Substitutions in a minibinder against an Algoriphagus antarcticus protein

The binder covered a surface of β-strands, neighbouring loops and a short helical segment, where aromatic and aliphatic side chains lay among charged ones. This surface belongs to the cellulose-binding Sde182 C-terminal domain-containing protein of Algoriphagus antarcticus, and the sequence used may represent one domain of it. All structures and outcomes described here were computed, and none was measured.

Target sequence: MQPFAEANHNPVSTIDGDSTKEIIIKNIEAGRCFTADASSTFDPDTDSLSFEWFYYREAGTYNGEIQILDADSPKAHETIPDDAVGTEIHVILKVKDSGSPNLYSYRKVVIDVIGKSNTYFK

Starting binder, 71 residues: SSSEEEQLEAFIESLKDLVYAFGGPRVVNSKATKEKIKEIAKDDIEEAFGDELEEEAKEAFEELFKEFFGE

This is the structural model for those sequences.
Amino acid sequence: MQPFAEANHNPVSTIDGDSTKEIIIKNIEAGRCFTADASSTFDPDTDSLSFEWFYYREAGTYNGEIQILDADSPKAHETIPDDAVGTEIHVILKVKDSGSPNLYSYRKVVIDVIGKSNTYFK
Amino acid sequence: SSSEEEQLEAFIESLKDLVYAFGGPRVVNSKATKEKIKEIAKDDIEEAFGDELEEEAKEAFEELFKEFFGE
Repeated sequence: MQPFAEANHNPVSTIDGDSTKEIIIKNIEAGRCFTADASSTFDPDTDSLSFEWFYYREAGTYNGEIQILDADSPKAHETIPDDAVGTEIHVILKVKDSGSPNLYSYRKVVIDVIGKSNTYFK
Repeated sequence: SSSEEEQLEAFIESLKDLVYAFGGPRVVNSKATKEKIKEIAKDDIEEAFGDELEEEAKEAFEELFKEFFGE
């Protein structure tokens, strides 16, 4: 909580309706689409906001490449690679306000990649 | 200087968010994560400031980082 009410305040990251500071854990089958929606993110001072989603390989256990679609928008999309089963993929949201100085909010989504449950067919 | 103190205090909250998001729960590669946090903090500080408060923000980050990681 900032001690001065009139000062510029940090944006409040809200992902899929969750405005806490805790990590968000998603269990997603390989080959399925990850999505995260931060469009409800708000700035207490009503400054305009910019968004950046990025994959941080070193934080998790997946060693391949991840390309997040629409990484500069409030909504992020990515198809989870088939070879990521049993790994963790870490995705971070950075929100920057237009204040002076700029203030930021960071939030992490951890994707626990699970195996395809319908492999019975073969 | 009161306005500058308020600006710095608000920015320190941004740095706490950074450290927690990268270095908090589920950390797998602590060394690489620590280096990434330092890189991002440097970039954020330089972007947000660009004068005398930049050095104060860097000092505050170093203290926050040391306290969080026990270094």

In the starting design, the binder's first helix ran along target residues L103 to K108. The following loop reached target A59, E88 and D112, and the second helix met target Y56, K94, K96 and Y104. Each mutant was made from the running best, initially this design, and compared with it.

Mutant 1 changed A to E at position 10, S to W at position 14 and D to F at position 17, all in the first helix, and ranked far lower. Binder S14 had hydrogen-bonded to target N10 and the backbone of target Y104, whereas tryptophan offered only packing. Binder F17 could not keep the salt bridge to target K21, although binder E10 still touched target L103. Trading polar contacts for bulk probably contributed to the drop.

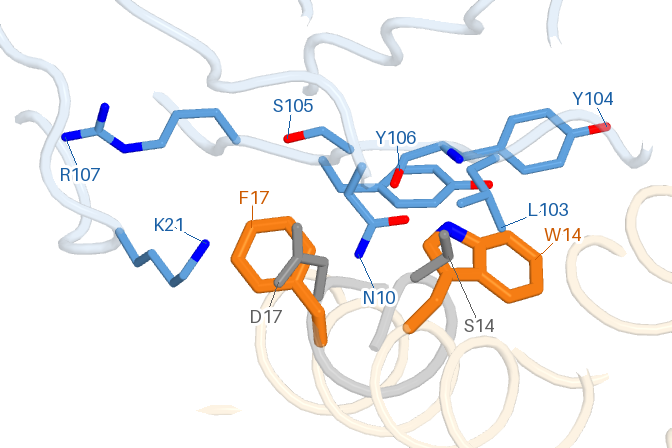
S to W at position 14 and D to F at position 17, with old side chains in gray, new ones in orange and target residues, including N10, K21 and Y104, in blue. The close-ups each come from a single predicted structure, whose polar contacts are dashed; a bond that most other predictions lack is treated as absent in the text.

Mutant 2 combined S to I at position 14, R to L at position 26 and I to E at position 40, and was predicted to impair binding severely. Isoleucine lost the serine's hydrogen bonds, and leucine in the loop gave up the arginine's salt bridges to target E88 and D112. A new salt bridge from binder E40, in the second helix, to target K94 evidently did not compensate.

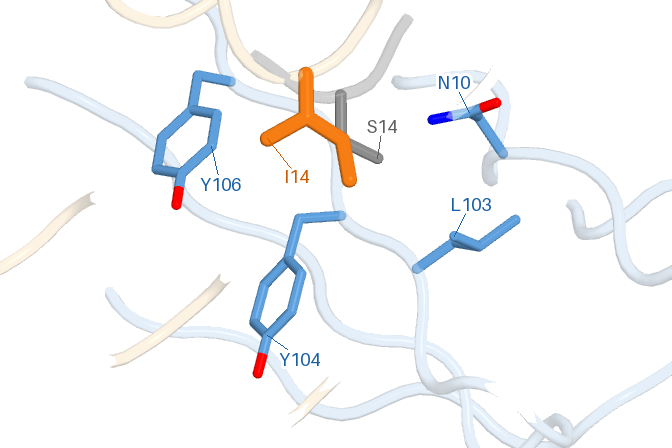
S to I at position 14, beside target N10, L103, Y104 and Y106.

With E to K at position 6 and K to Y at position 36, mutant 3 ranked about level with the running best and was not kept. Binder K6, early in the first helix, exchanged contact with target F4 for a salt bridge to target E6. Binder Y36 lay against target Y56, as the lysine had.

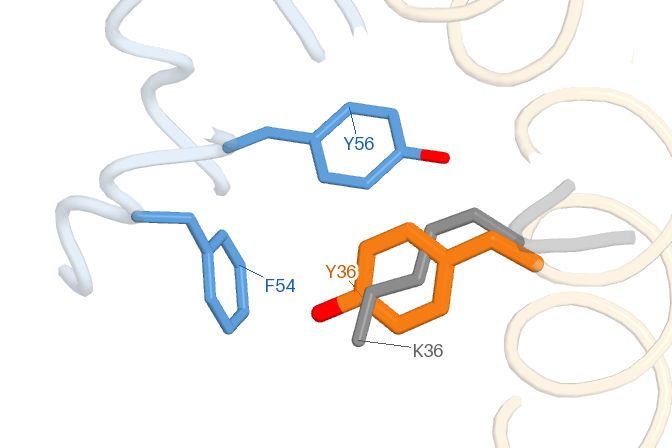
K to Y at position 36, with target F54 and Y56.

Mutant 4 carried E to W at position 6, F to Y at position 22 and D to W at position 44, and ranked lower. In the second helix, binder D44 had formed a salt bridge with target K94 and hydrogen bonds with target Y104 and Y106. Tryptophan merely rested against those tyrosines, a plausible source of the decline. Binder Y22 also lost contact with target F54, while binder W6 touched target A7 instead of F4.

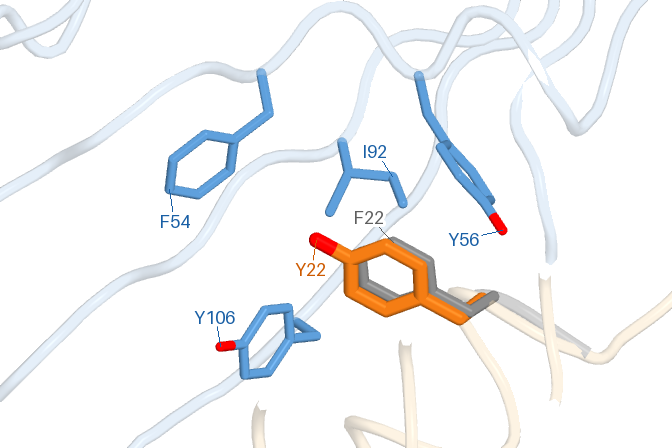
F to Y at position 22, among target F54, Y56, I92 and Y106.

In mutant 5, E to K at position 6 and A to S at position 48 left predicted binding essentially unchanged. The serine, in the second helix, added hydrogen bonds to target Y104 and the backbone of target N102, while the lysine scarcely reached the target. New hydrogen bonds may bring little when they replace bonds to water. Neither substitution was kept.

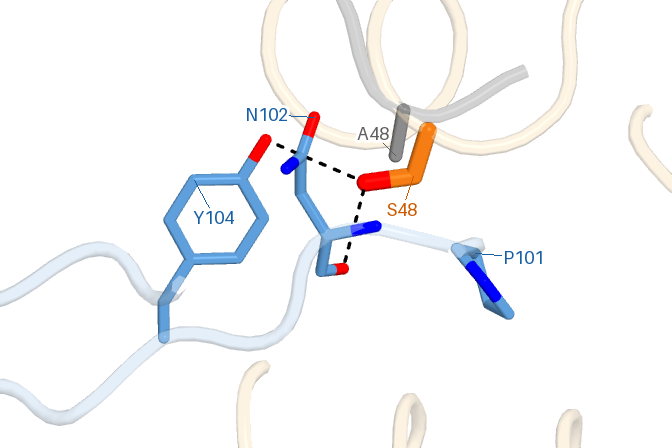
A to S at position 48, near target P101, N102 and Y104.

Mutant 6, with Q to L at position 7 and S to Y at position 14, was predicted to impair binding. Leucine preserved the contact with target P101. Tyrosine lay against target Y104 and Y106 without the serine's hydrogen bonds, and binder F11 lost contact with target Y104, suggesting that a large ring disturbed the fit of the helix.

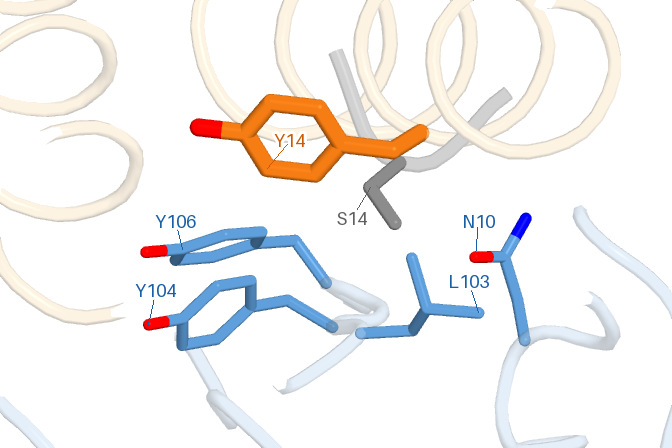
S to Y at position 14, with target N10, Y104 and Y106.

Mutant 7 paired E to K at position 6 with F to W at position 11 and ranked lower. Tryptophan met target L103 and Y104 just as phenylalanine had, and the lysine lost contact with target F4. Because that lysine had been tolerated in mutants 3 and 5, the larger ring was the likelier cause, though its contacts did not show why.

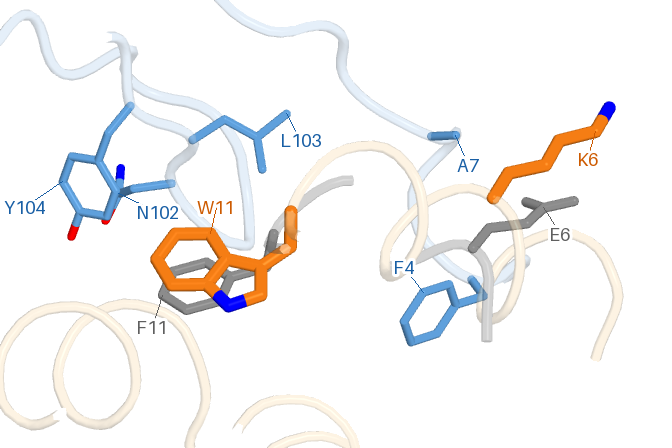
F to W at position 11 and E to K at position 6, with target F4, A7, L103 and Y104.

Mutant 8 changed F to L at position 22 and T to V at position 33, and was predicted to improve binding. Near the end of the first helix, leucine kept contact with target Y56 and I92, left target F54 and Y106, and gained a backbone hydrogen bond to target Y56. In the second helix, valine touched target E58 in place of Y56. Compact aliphatic side chains may have fitted this patch better, but their separate effects were unresolved. This mutant became the running best, and both substitutions were carried forward.

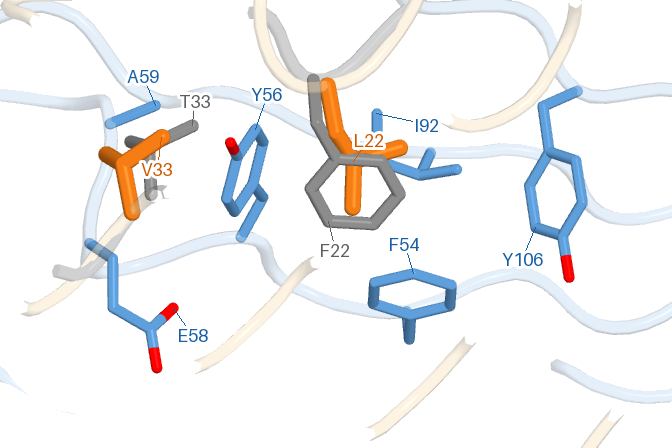
F to L at position 22 and T to V at position 33, with target F54, Y56, E58 and I92.

Mutant 9 introduced V to I at position 27, A to S at position 32 and K to Y at position 36, and ranked below the new running best. In the loop, binder V27 had rested on target A59, which isoleucine only grazed. Binder S32 gained a backbone hydrogen bond to target Y56, and binder Y36 met target F54 and Y56 instead of E58. Binder V33 also left target E58, so a shift in local packing may have outweighed the gains.

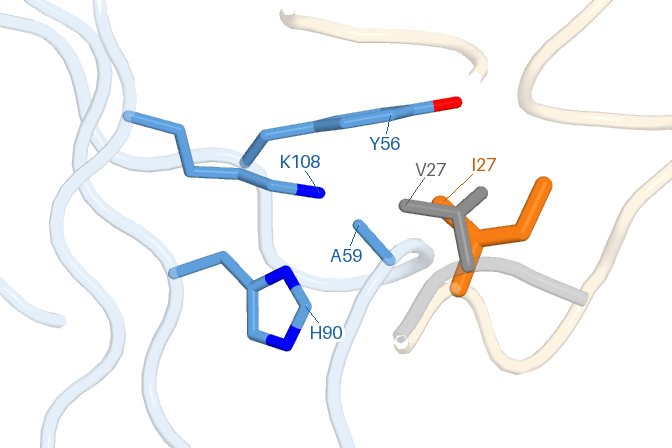
V to I at position 27, near target A59, H90 and K108.

In mutant 10, F to M at position 11, G to A at position 24 and A to M at position 32 were together predicted to impair binding. Binder M11 reached target Y104 but no longer L103, and binder M32 stayed against target E58. The new alanine hardly touched the target, but adjacent binder P25 lost its backbone hydrogen bond to target K108. Losing either the aromatic ring or the flexible glycine could have been responsible.

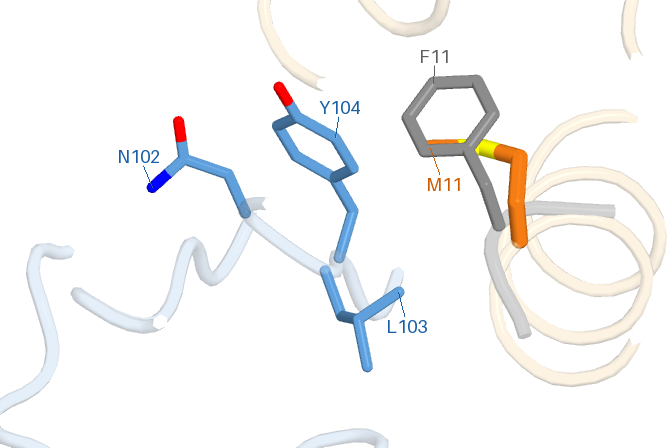
F to M at position 11, beside target N102, L103 and Y104.

Mutant 11, carrying L to I at position 18 and V to R at position 33, ranked lower. Isoleucine retained the first helix's contact with target Y106, and arginine lay against target Y56 and E58 without forming a salt bridge. The contacts offered no clear explanation.

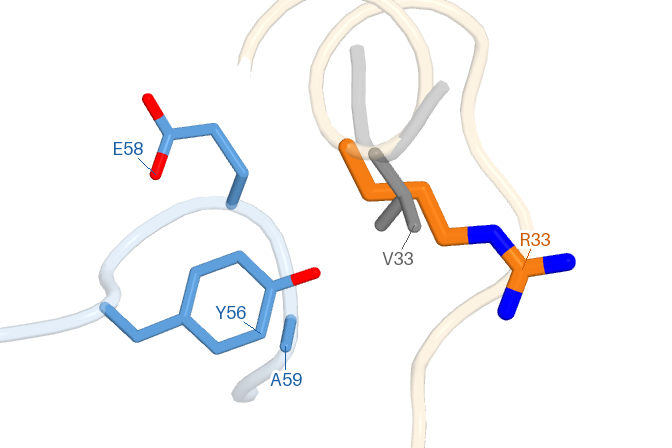
V to R at position 33, with target Y56, E58 and A59.

Mutant 12 combined S to Q at position 14 with F to L at position 49 and was predicted to impair binding. Glutamine kept the hydrogen bond to the backbone of target Y104 but not that to target N10, and binder D44 lost its backbone hydrogen bond to target Y104. Leucine, just past the second helix, still touched target P101. Polarity alone may not have replaced serine's short reach.

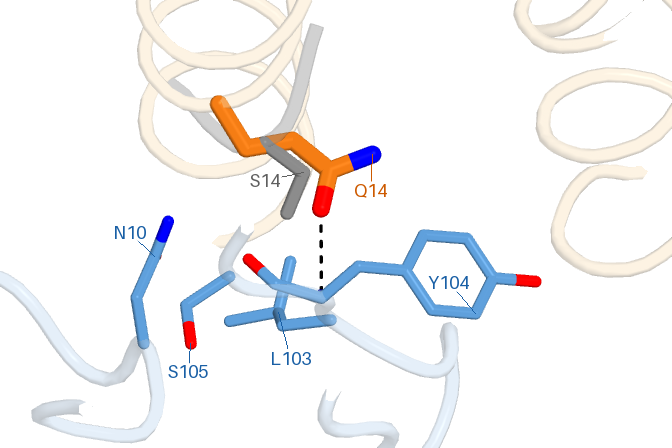
S to Q at position 14, near target N10, L103 and Y104.

With S to M at position 14 and K to D at position 36, mutant 13 ranked lower. Methionine replaced the serine's hydrogen bonds with packing against target Y104 and Y106, and binder F11 lost contact with target Y104. Aspartate gained a hydrogen bond to target Y56, while binder L22 lost its own. The result was consistent with limited room at position 14.

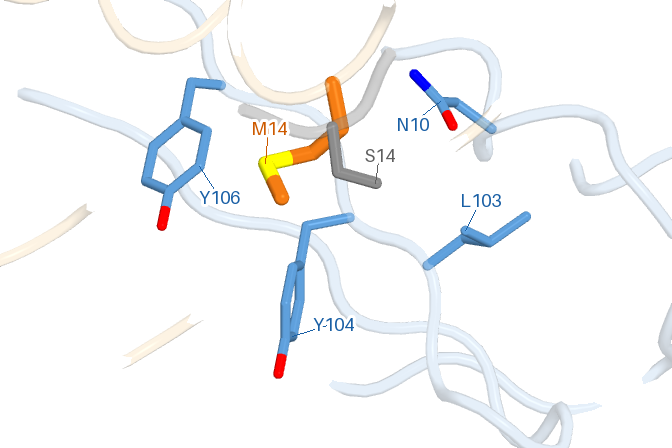
S to M at position 14, beside target N10, Y104 and Y106.

Mutant 14 changed E to R at position 13, G to N at position 23 and E to K at position 47, and was predicted to impair binding. Arginine added hydrogen bonds to target N10 and the backbone of target N8, while asparagine remained marginal to the interface. The charge reversal in the second helix removed a salt bridge to target K96 and a hydrogen bond to target Y104, which probably cost more than the arginine supplied.

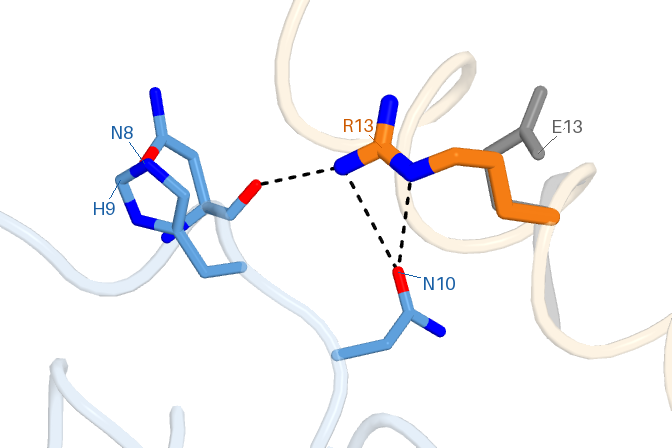
E to R at position 13, with target N8, H9 and N10.

Mutant 15 carried V to I at position 27, A to H at position 32 and E to D at position 47, and ranked lower. Isoleucine again made little contact with target A59, although histidine added hydrogen bonding to target Y56. The shorter aspartate kept the glutamate's polar interactions but no longer lay against target K96. Looser packing at position 27 or 47 may have contributed.

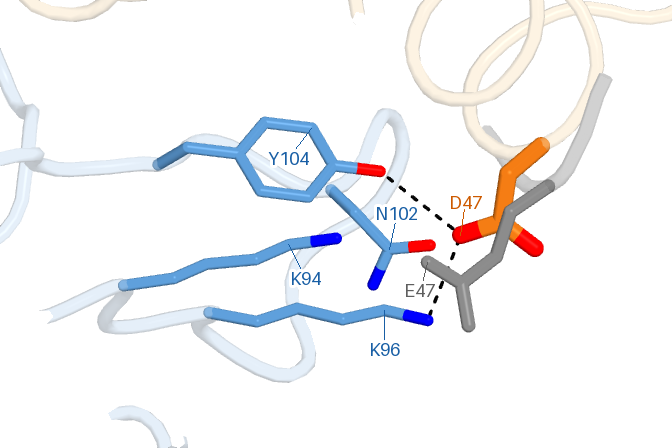
E to D at position 47, near target K94, K96 and Y104.

Mutant 16 combined D to S at position 17, V to T at position 27 and D to G at position 51, and ranked higher, becoming the running best. Serine gave up the salt bridge to target K21 but kept a hydrogen bond to the backbone of target Y106. Threonine, similar to valine in size but bearing a hydroxyl, hydrogen-bonded to target K108, and binder Y20 regained a hydrogen bond to target E22. Loop position 51 had no stable target contact before or after. The new polar contacts may have helped, although no substitution was tested alone.

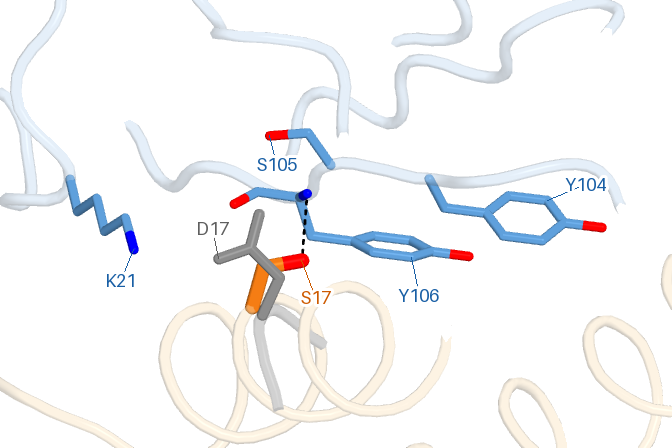
D to S at position 17, with target K21, S105 and Y106.

Mutant 16 was the best design overall and ranked far higher than the start, with a confidently predicted interface. It carried L22 and V33 from mutant 8, together with S17, T27 and G51.

Final binder: SSSEEEQLEAFIESLKSLVYALGGPRTVNSKAVKEKIKEIAKDDIEEAFGGELEEEAKEAFEELFKEFFGE

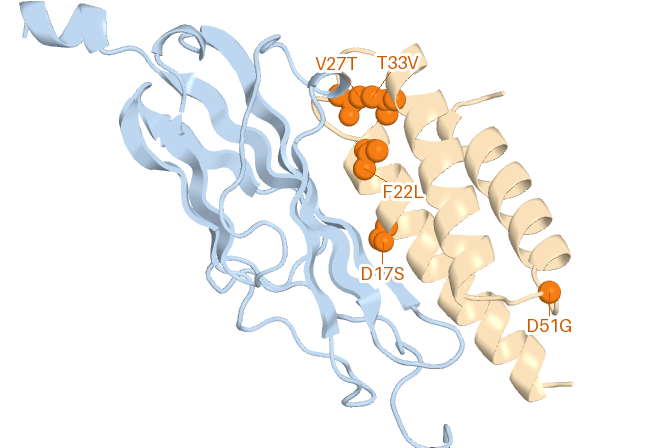
The whole final complex, with the target in pale blue, the binder in pale orange and the side chains that differ from the start as orange spheres.

Taken together, the predictions favored a first helix lying close along target L103 to K108, with hydrophobic contacts from binder F11, L18 and A21 and small hydrogen-bonding side chains at positions 14 and 17. They favored aliphatic residues at binder positions 22 and 33, facing target I92, Y56 and A59, and threonine at position 27 beside target K108. Complementary charges completed the interface, with binder R26 against target E88 and D112, and binder D44 and E47 against target K94 and K96, respectively.

The clearest change to avoid was a larger residue at binder position 14, since every such mutant lost the hydrogen bond from that position to target N10 and ranked lower. The predictions also disfavored replacing binder F11, placing isoleucine at position 27, and removing or reversing the charges at positions 26, 44 and 47. Because substitutions always came in groups, each of these preferences remained an inference.